# Nanobody variants against a YCII-related domain protein

The starting design was a nanobody (VHH) modeled against a YCII-related domain-containing protein from Actinomycetes. All structures and binding outcomes here were computed, not measured.

Target sequence: MAKYVLLKHYRGAPAGVNDVPMEQWSERDVADHLQYMEDFAERLRESGEFVDSLALSDRGTFVRYDGVGRPPLTDSAALDAKDLVAGWMIIDVADHDRALELAAELSAEPGKDGEPIHEWLELRPVLG

Starting design: QWQLVESGGGLVQAGGSLRLSCTASGFTISKFDLGWYRQTAGNEREWVALIDSSGITTYADSVKGRFTISRDNAKNTVYLQMNSLKPEDTAVYYCTALRAVRGYDVLKYWGQGTPVTVSS

The two are predicted to dock like this:
């Protein structure tokens, strides 16, 4: 068994295919998308391949130590220029081929008119 | 159809005030983080303010103390009160609604934008 992190990014890799803005989705499109995501996670829990997941804000604060007795230095102005993680899922799978299979299935999540989004997802092995 | 519609933009003199509104239709904002971004010509959109579903607010350094974000869940509306406006606040202002979904995904909606011009 091996652990991987599936990473979704706010800016992502350059878009290749079919990226219709969510503002153009019908209520049915949104509902189908949400159901797909729920079903995917439940199937992985039942198979024992799901470890954990979180979605993250598109807002963050970079923080740096500034010395004894000084308040920390912070920077939030550059966030829009960075490739911020939008969410992550940790999976525990038999091998790399299984991890690729799951990432592709997640990338096929439905969007406008129920058509797959084809989003780029980053699959990264967990060290250790 | 899920939409966010901004209003309240316009022309104002430096030192003046404007209040932007953004009303959601097709969904209720109660579980969403709400925010404002702005964009000047030739630049990427810049974050301005956020109010989360619990009412906690955060602001870009450039607007702290001058801008106030608020939400009225009963009216399905988020506001940006902009005081002590400066020429560099001139931009198209966009509201956003963001919500986490199970499985690491997010729902993110953008408004169409409302222009604000601050004259010197």
């Amino acid at each position: 068994m091996a652990k991987y992190v599936l990473l979704k990014h706010y800016r992502g890799a350059p878009a290749g295919v079919n990226d219709v803005p969510m503002e153009q989705w019908s209520e049915r499109d949104v509902a189908d998308h949400l159901q797909y995501m729920e079903d995917f996670a439940e199937r992985l829990r039942e198979s024992g391949e799901f470890v954990d997941s979180l979605a993250l804000s598109d807002r963050g604060t970079f923080v740096r130590y500034d010395g004894v007795g000084r308040p920390p230095l912070t920077d939030s102005a550059a966030l829009d220029a960075k490739d911020l993680v939008a969410g992550w899922m940790i999976i525990d799978v038999a091998d790399h081929d299984r991890a690729l299979e799951l990432a592709a299935e997640l990338s096929a999540e439905p969007g406008k008119d129920g058509e797959p989004i084809h989003e780029w997802l980053e699959l990264r092995p967990v060290l250790g | 159809q899920w939409q966010l519609v901004e209003s309240g933009g316009g022309l104002v003199q430096a030192g003046g005030s404007l209040r932007l509104s953004c009303t959601a239709s097709g969904f209720t904002i109660s579980k969403f983080d709400l925010g404002w971004y702005r964009q000047t010509a030739g630049n990427e959109r810049e974050w301005v303010a956020l109010i989360d579903s619990s009412g906690i607010t955060t602001y870009a350094d450039s607007v702290k103390g001058r801008f106030t974000i608020s939400r009225d869940n009963a009216k399905n509306t988020v506001y940006l009160q902009m005081n002590s406006l400066k020429p560099e606040d001139t931009a198209v202002y966009y509201c956003t609604a963001l919500r986490a979904v199970r499985g690491y995904d997010v729902l993110k909606y953008w408004g169409q934008g409302t222009p604000v011009t601050v004259s010197s």

Numbering is sequential along each chain and follows no antibody scheme. The binder sat on the target mainly through CDR3, its third hypervariable loop. Binder Y104 occupied a largely hydrophobic pocket lined by target K8, M37, G87, W88, M89 and L106, while binder D105 paired with target K8. Binder L107 and Y109 covered a patch around target M22. The framework contributed too, with W2 against target E27 and V30, Y37 hydrogen-bonded to target D58, and E44 paired with target R11.

## CDR2 and the body of CDR3

The first variant carried I56N, at a CDR2 position where isoleucine had no lasting contact with the target. In simulations of the complex, it was predicted to bind about as favorably as the starting design, which was retained. Asparagine found no steady partner either, which probably explains the indifference, although binder Y104 picked up a contact with target S53.

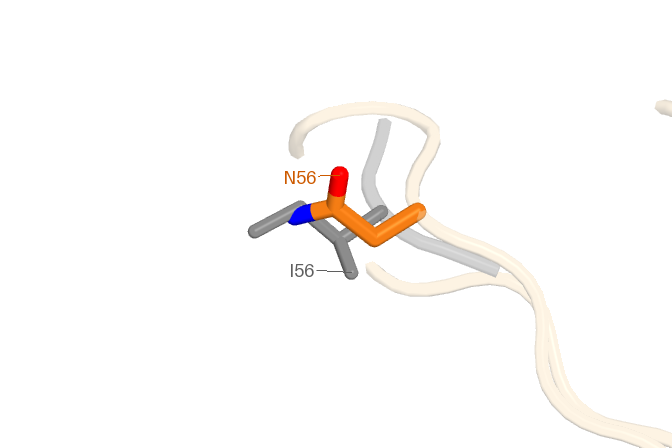
The I56N site, with the old side chain gray and the new one orange; target residues, blue in close-ups, are too distant to appear here. Here and below, any dashes link polar atoms that lie close in one sampled model; the text follows the consensus of the predictions, so the two can differ.

A100G and L107N were made together in CDR3. Binder A100 had grazed target A55, and L107 had rested on target M22 and V30. Benchmarked against the best design so far, the variant ranked far lower for predicted binding. It could not be placed reliably on the target. A polar amide may have suited the nonpolar patch poorly, and glycine may have loosened the loop, but the two effects were not separated.

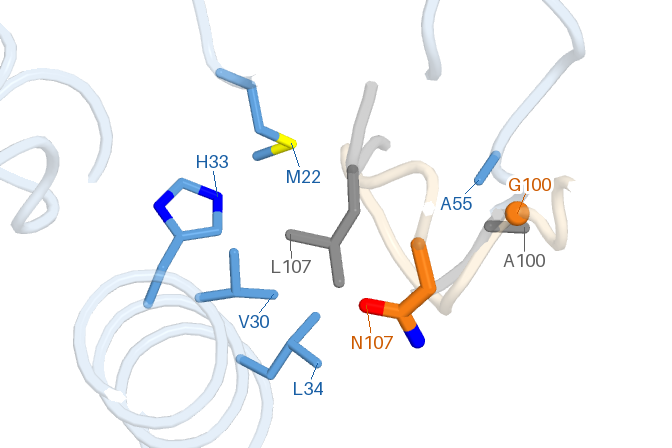
L107N and A100G, with target M22, V30, H33, L34 and A55.

The next variant combined Y104F and V106P. Binder Y104 had filled the pocket around target M37 and W88, while V106 lay loosely near target residues including K8, Y10 and A86. According to the prediction, the variant bound worse than the best design so far. Its geometry was too uncertain to assign contacts. Loss of the tyrosine hydroxyl or proline's restriction of the backbone could have been responsible.

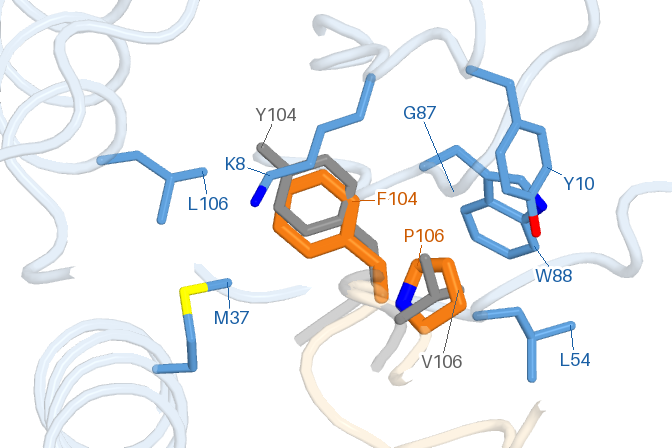
Y104F and V106P, with target K8, Y10, M37, L54, G87, W88 and L106.

D105Q was paired with L107K. Binder D105 had formed a salt bridge with target K8, hydrogen-bonded to target H33 and touched target M37; binder L107 had covered target M22 and V30. The predicted effect on binding was a large loss, and no dependable pose emerged. Removing a negative charge beside target K8 and putting lysine on a hydrophobic patch were both plausible costs.

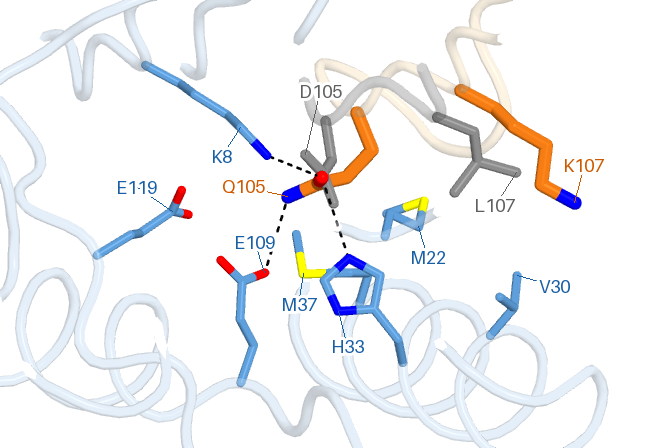
D105Q and L107K among target K8, M22, V30, H33 and M37.

D105P and Y109R replaced the same aspartate and the tyrosine lying against target M22 and E23. After these replacements, the computed affinity was far lower. The model gave no trustworthy arrangement to inspect. Proline cannot reproduce the aspartate's polar bonds, and arginine may have been a poor substitute for an aromatic ring against methionine. The starting design remained the best so far.

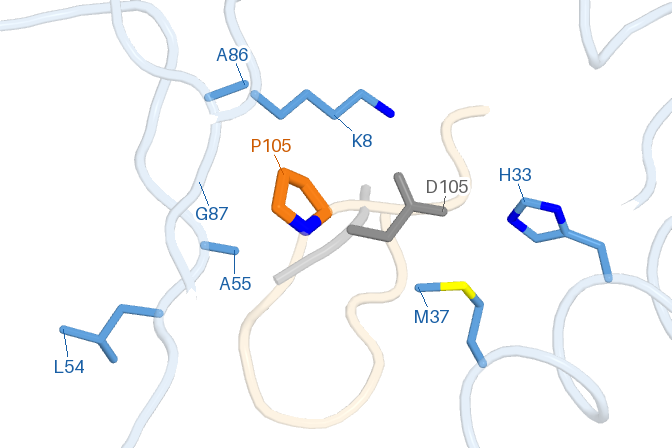
D105P, with target K8, H33, M37 and neighboring residues.

## CDR3 along the target helices and strands

R102K was combined with Y109F. Binder R102 had formed a salt bridge with target E38 while close to the like-charged target R45, and binder Y109 had contacted target M22 and E23. In simulations, this variant was predicted to bind more favorably than the best design so far, and both replacements were carried forward. K102 lay against target E38 without the close approach to R45, and F109 kept the tyrosine's partners. Reduced repulsion or a less polar ring may have helped, though neither was tested alone.

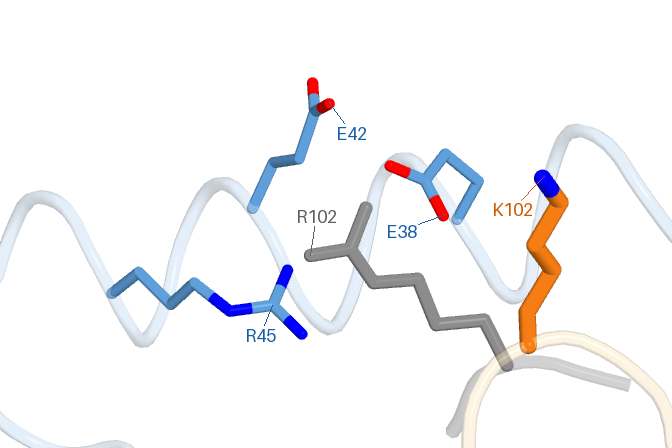
R102K beside target E38, E42 and R45.

L98V and V106W came next. Binder L98 had leaned on target Y10, S57 and D58, whereas V106 only brushed the surface around target Y10 and A86. Against the best design so far, the variant ranked lower for predicted binding. W106 settled against target K8, Y10 and A86, but the shorter V98 hardly reached target Y10 and D58, and binder G103 lost its backbone hydrogen bond to target A55. Those losses may have outweighed the added packing.

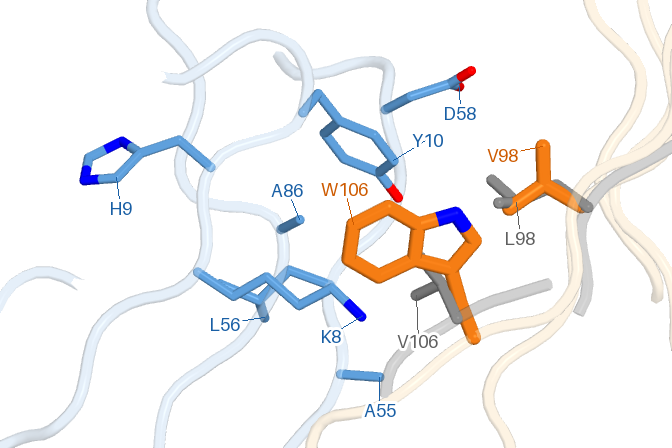
V106W and L98V, with target K8, Y10, A55, D58 and A86.

F109H changed only the ring that covered target M22 and E23. The variant was predicted to bind far worse than the best design so far. Histidine kept just a glancing contact with target E23, and binder W2 came away from target E27. Since tyrosine and phenylalanine had both reached target M22, the site appeared to prefer a larger, more hydrophobic ring than histidine offers.

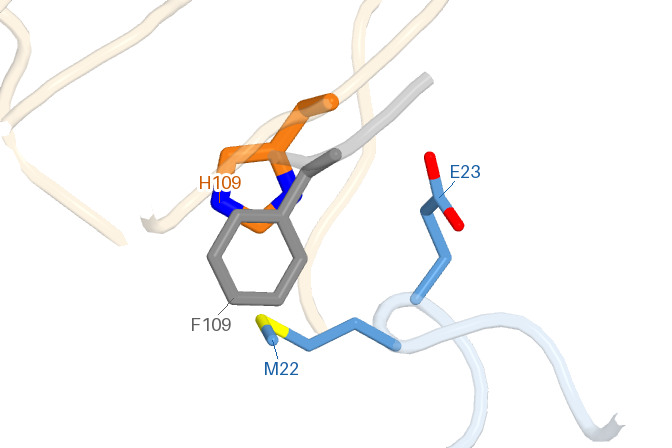
F109H beside target M22 and E23.

## The CDR2 edge and the CDR3 tip

D52E lengthened an acidic CDR2 side chain that had no persistent target partner. The computed binding call was essentially no change, and the replacement was not kept. Glutamate made no stable contact either, so the extra methylene probably had nothing to act on.

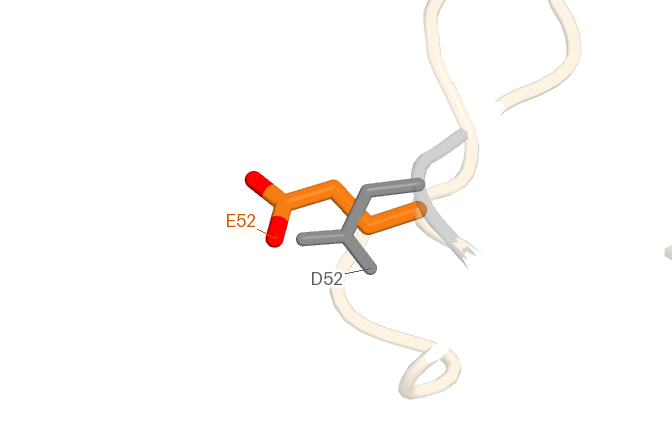
The D52E site, with no target residue near enough to draw.

V101I and D105Y were introduced together. Binder V101 had touched target L34, and D105 had engaged target K8, H33 and M37 while sitting near the like-charged target E109. Afterward, the predicted affinity was lower. I101 still touched target L34. Y105 packed against target K8, H33, M37, L106 and E109 and hydrogen-bonded to the last, but the K8 salt bridge and H33 hydrogen bond were gone. Broader packing may not have compensated for those bonds, though isoleucine could have shared the cost.

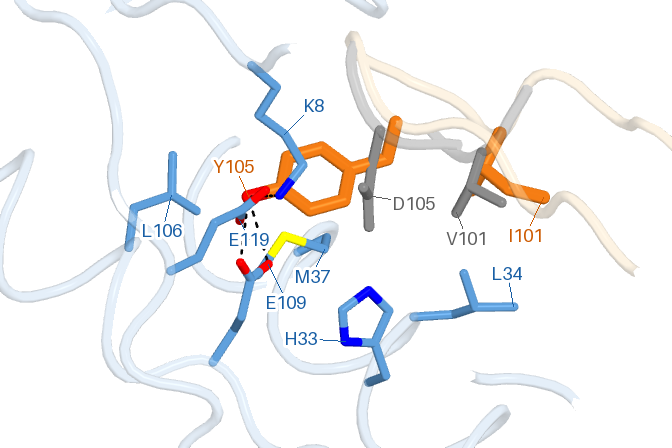
D105Y and V101I, with target K8, H33, L34, M37, L106 and E109.

Another variant carried K102N and G103T. Binder K102 had rested on target E38, and the G103 backbone had hydrogen-bonded to the backbone of target L54 and A55. Predicted binding in the simulated complex was about as favorable as for the best design so far, and neither replacement was kept. N102 touched target M37 and E38 and hydrogen-bonded to the backbone of target L34. T103 preserved the backbone pairing and added hydrogen bonds to target S53. The contacts did not explain the lack of a gain.

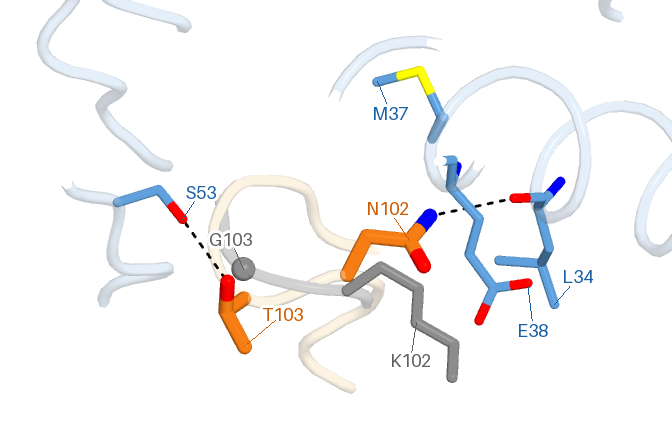
G103T and K102N, with target L34, M37, E38 and S53.

## CDR1 and the center of the interface

G26R in CDR1 was paired with V106F. Binder G26 had scarcely reached target E27, and V106 had made only light contacts around target Y10 and A86. Benchmarked against the best design so far, the variant ranked higher for predicted binding, and both replacements were carried forward. R26 formed a salt bridge with target E27, while F106 packed against target K8, Y10 and A86. Either could have supplied the gain. Tryptophan had reached the same residues in a variant that ranked lower, but that one also carried L98V, so the rings could not be compared directly.

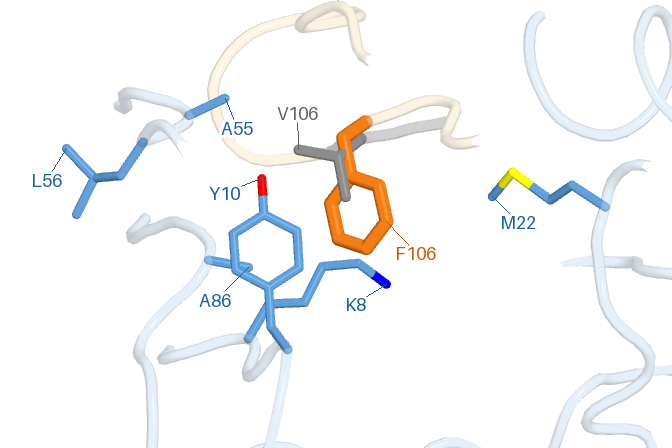
V106F, with target K8, Y10, M22, A55, L56 and A86.

F106E and L107Y replaced that phenylalanine and the leucine, which now contacted target M22, V30 and L34. According to the prediction, binding was far worse than for the best design so far. No reliable placement was obtained. Burying a carboxylate where a ring had packed was a likely penalty, and tyrosine may have been too bulky or polar for the leucine's site.

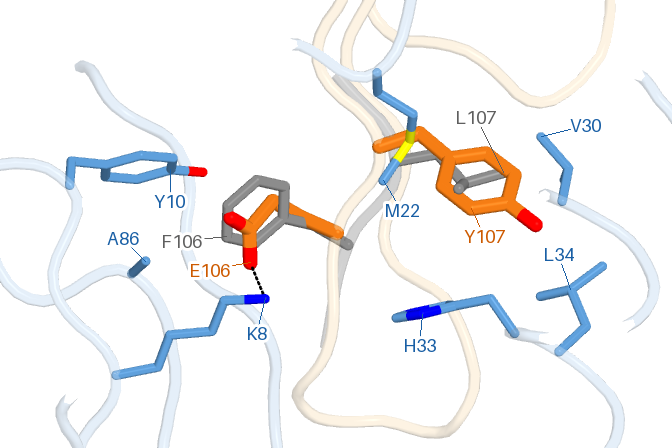
F106E and L107Y, with target K8, Y10, M22, V30, H33, L34 and A86.

## The CDR3 pocket and its flanks

K102A shortened a binder lysine that, in the current model, lay against target E38 and formed a salt bridge with it. The predicted binding call was a gain, and the replacement was carried forward. Alanine fitted against target M37 and E38. Binder G103 gained a backbone hydrogen bond with target L54, and D105 gained packing against target K8. Binder Y104 hydrogen-bonded to the backbone of target M37 while giving up target K8, G87 and W88. The small side chain may have let the loop settle in a way worth more than the salt bridge.

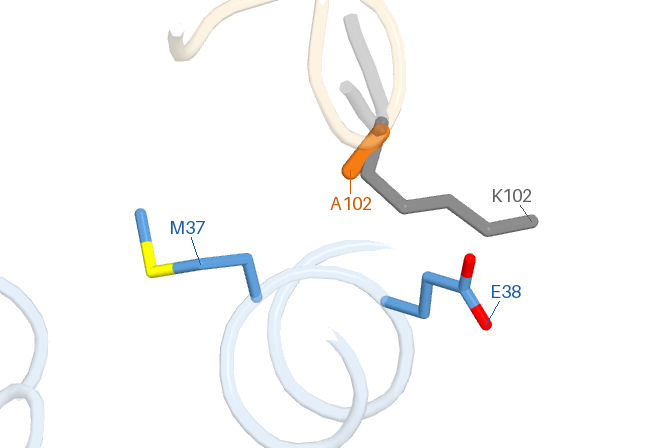
K102A beside target M37 and E38.

K108N removed the binder lysine that paired with target D58. After this replacement, the computed affinity was lower. Asparagine only skimmed target M22 and E23. Binder Y104 gained contacts with target K8, L54 and G87, but binder R26 and A102 lost packing. Unlike the charge pair at position 102, this one seemed to help hold the binder in place.

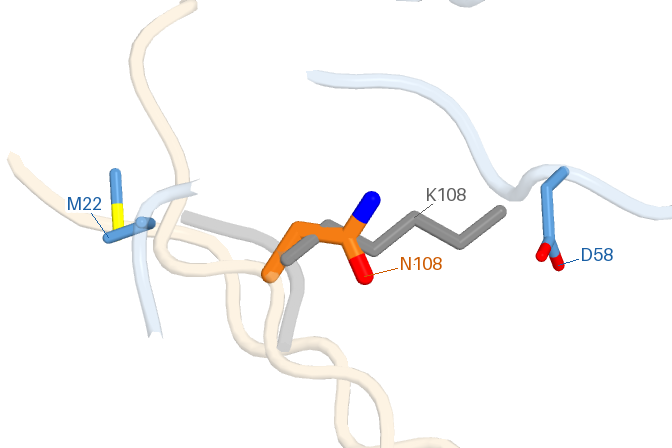
K108N, with target M22 and D58.

V101F was combined with Y104R. Binder V101 had touched target L34 and M37, while Y104 had packed against target M37, M89 and L106 and hydrogen-bonded to the M37 backbone. In simulations, the variant was predicted to bind far less favorably than the best design so far. F101 kept only target L34. R104 entered the pocket and formed salt bridges with target E109 and E119, but came close to the positive target K8. Binder F106 gained some packing, while R26, A102 and D105 lost some. Burying a positive charge beside lysine was a likely cost, though the bulk of F101 may also have mattered.

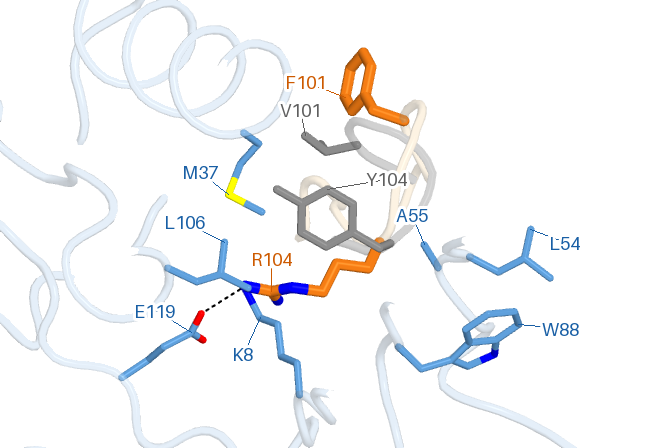
Y104R and V101F, with target K8, M37, L54, A55, W88, L106 and E119.

## The whole interface

The best design overall carried G26R, R102A (by way of lysine), V106F and Y109F. It ranked far above the start for predicted binding, and its interface was modeled with moderate confidence.

Final design: QWQLVESGGGLVQAGGSLRLSCTASRFTISKFDLGWYRQTAGNEREWVALIDSSGITTYADSVKGRFTISRDNAKNTVYLQMNSLKPEDTAVYYCTALRAVAGYDFLKFWGQGTPVTVSS

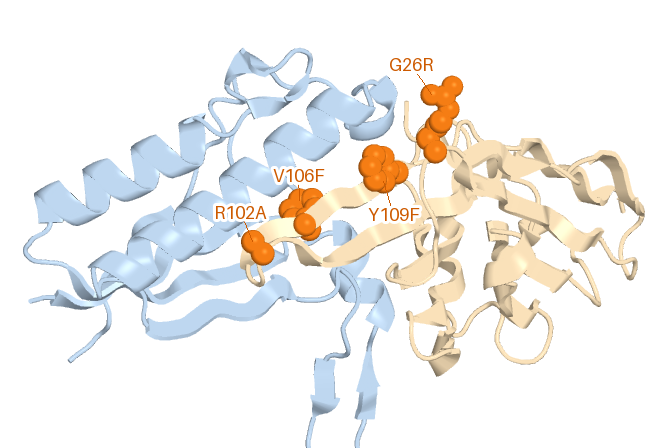
The final complex, with the target pale blue, the binder pale orange and side chains that differ from the start as orange spheres.

The predictions favored an interface carried by CDR3, with the backbone at binder position 103 paired to target L54 and A55. Around it, they favored tyrosine at 104 in the hydrophobic pocket, aspartate at 105 facing target K8 and H33, phenylalanine at 106 against target Y10 and A86, and leucines at 98 and 107. These preferences all came from paired replacements, as did the support for R26 opposite target E27. Single replacements gave firmer evidence for a small alanine at 102, a lysine at 108 to meet target D58, and a hydrophobic ring at 109 over target M22.

The replacements at CDR2 positions 52 and 56 made little difference. The predictions argued against variants that put proline in the center of CDR3, gave up the charges at 105 or 108, or introduced new charged or strongly polar side chains at 104, 106, 107 or 109.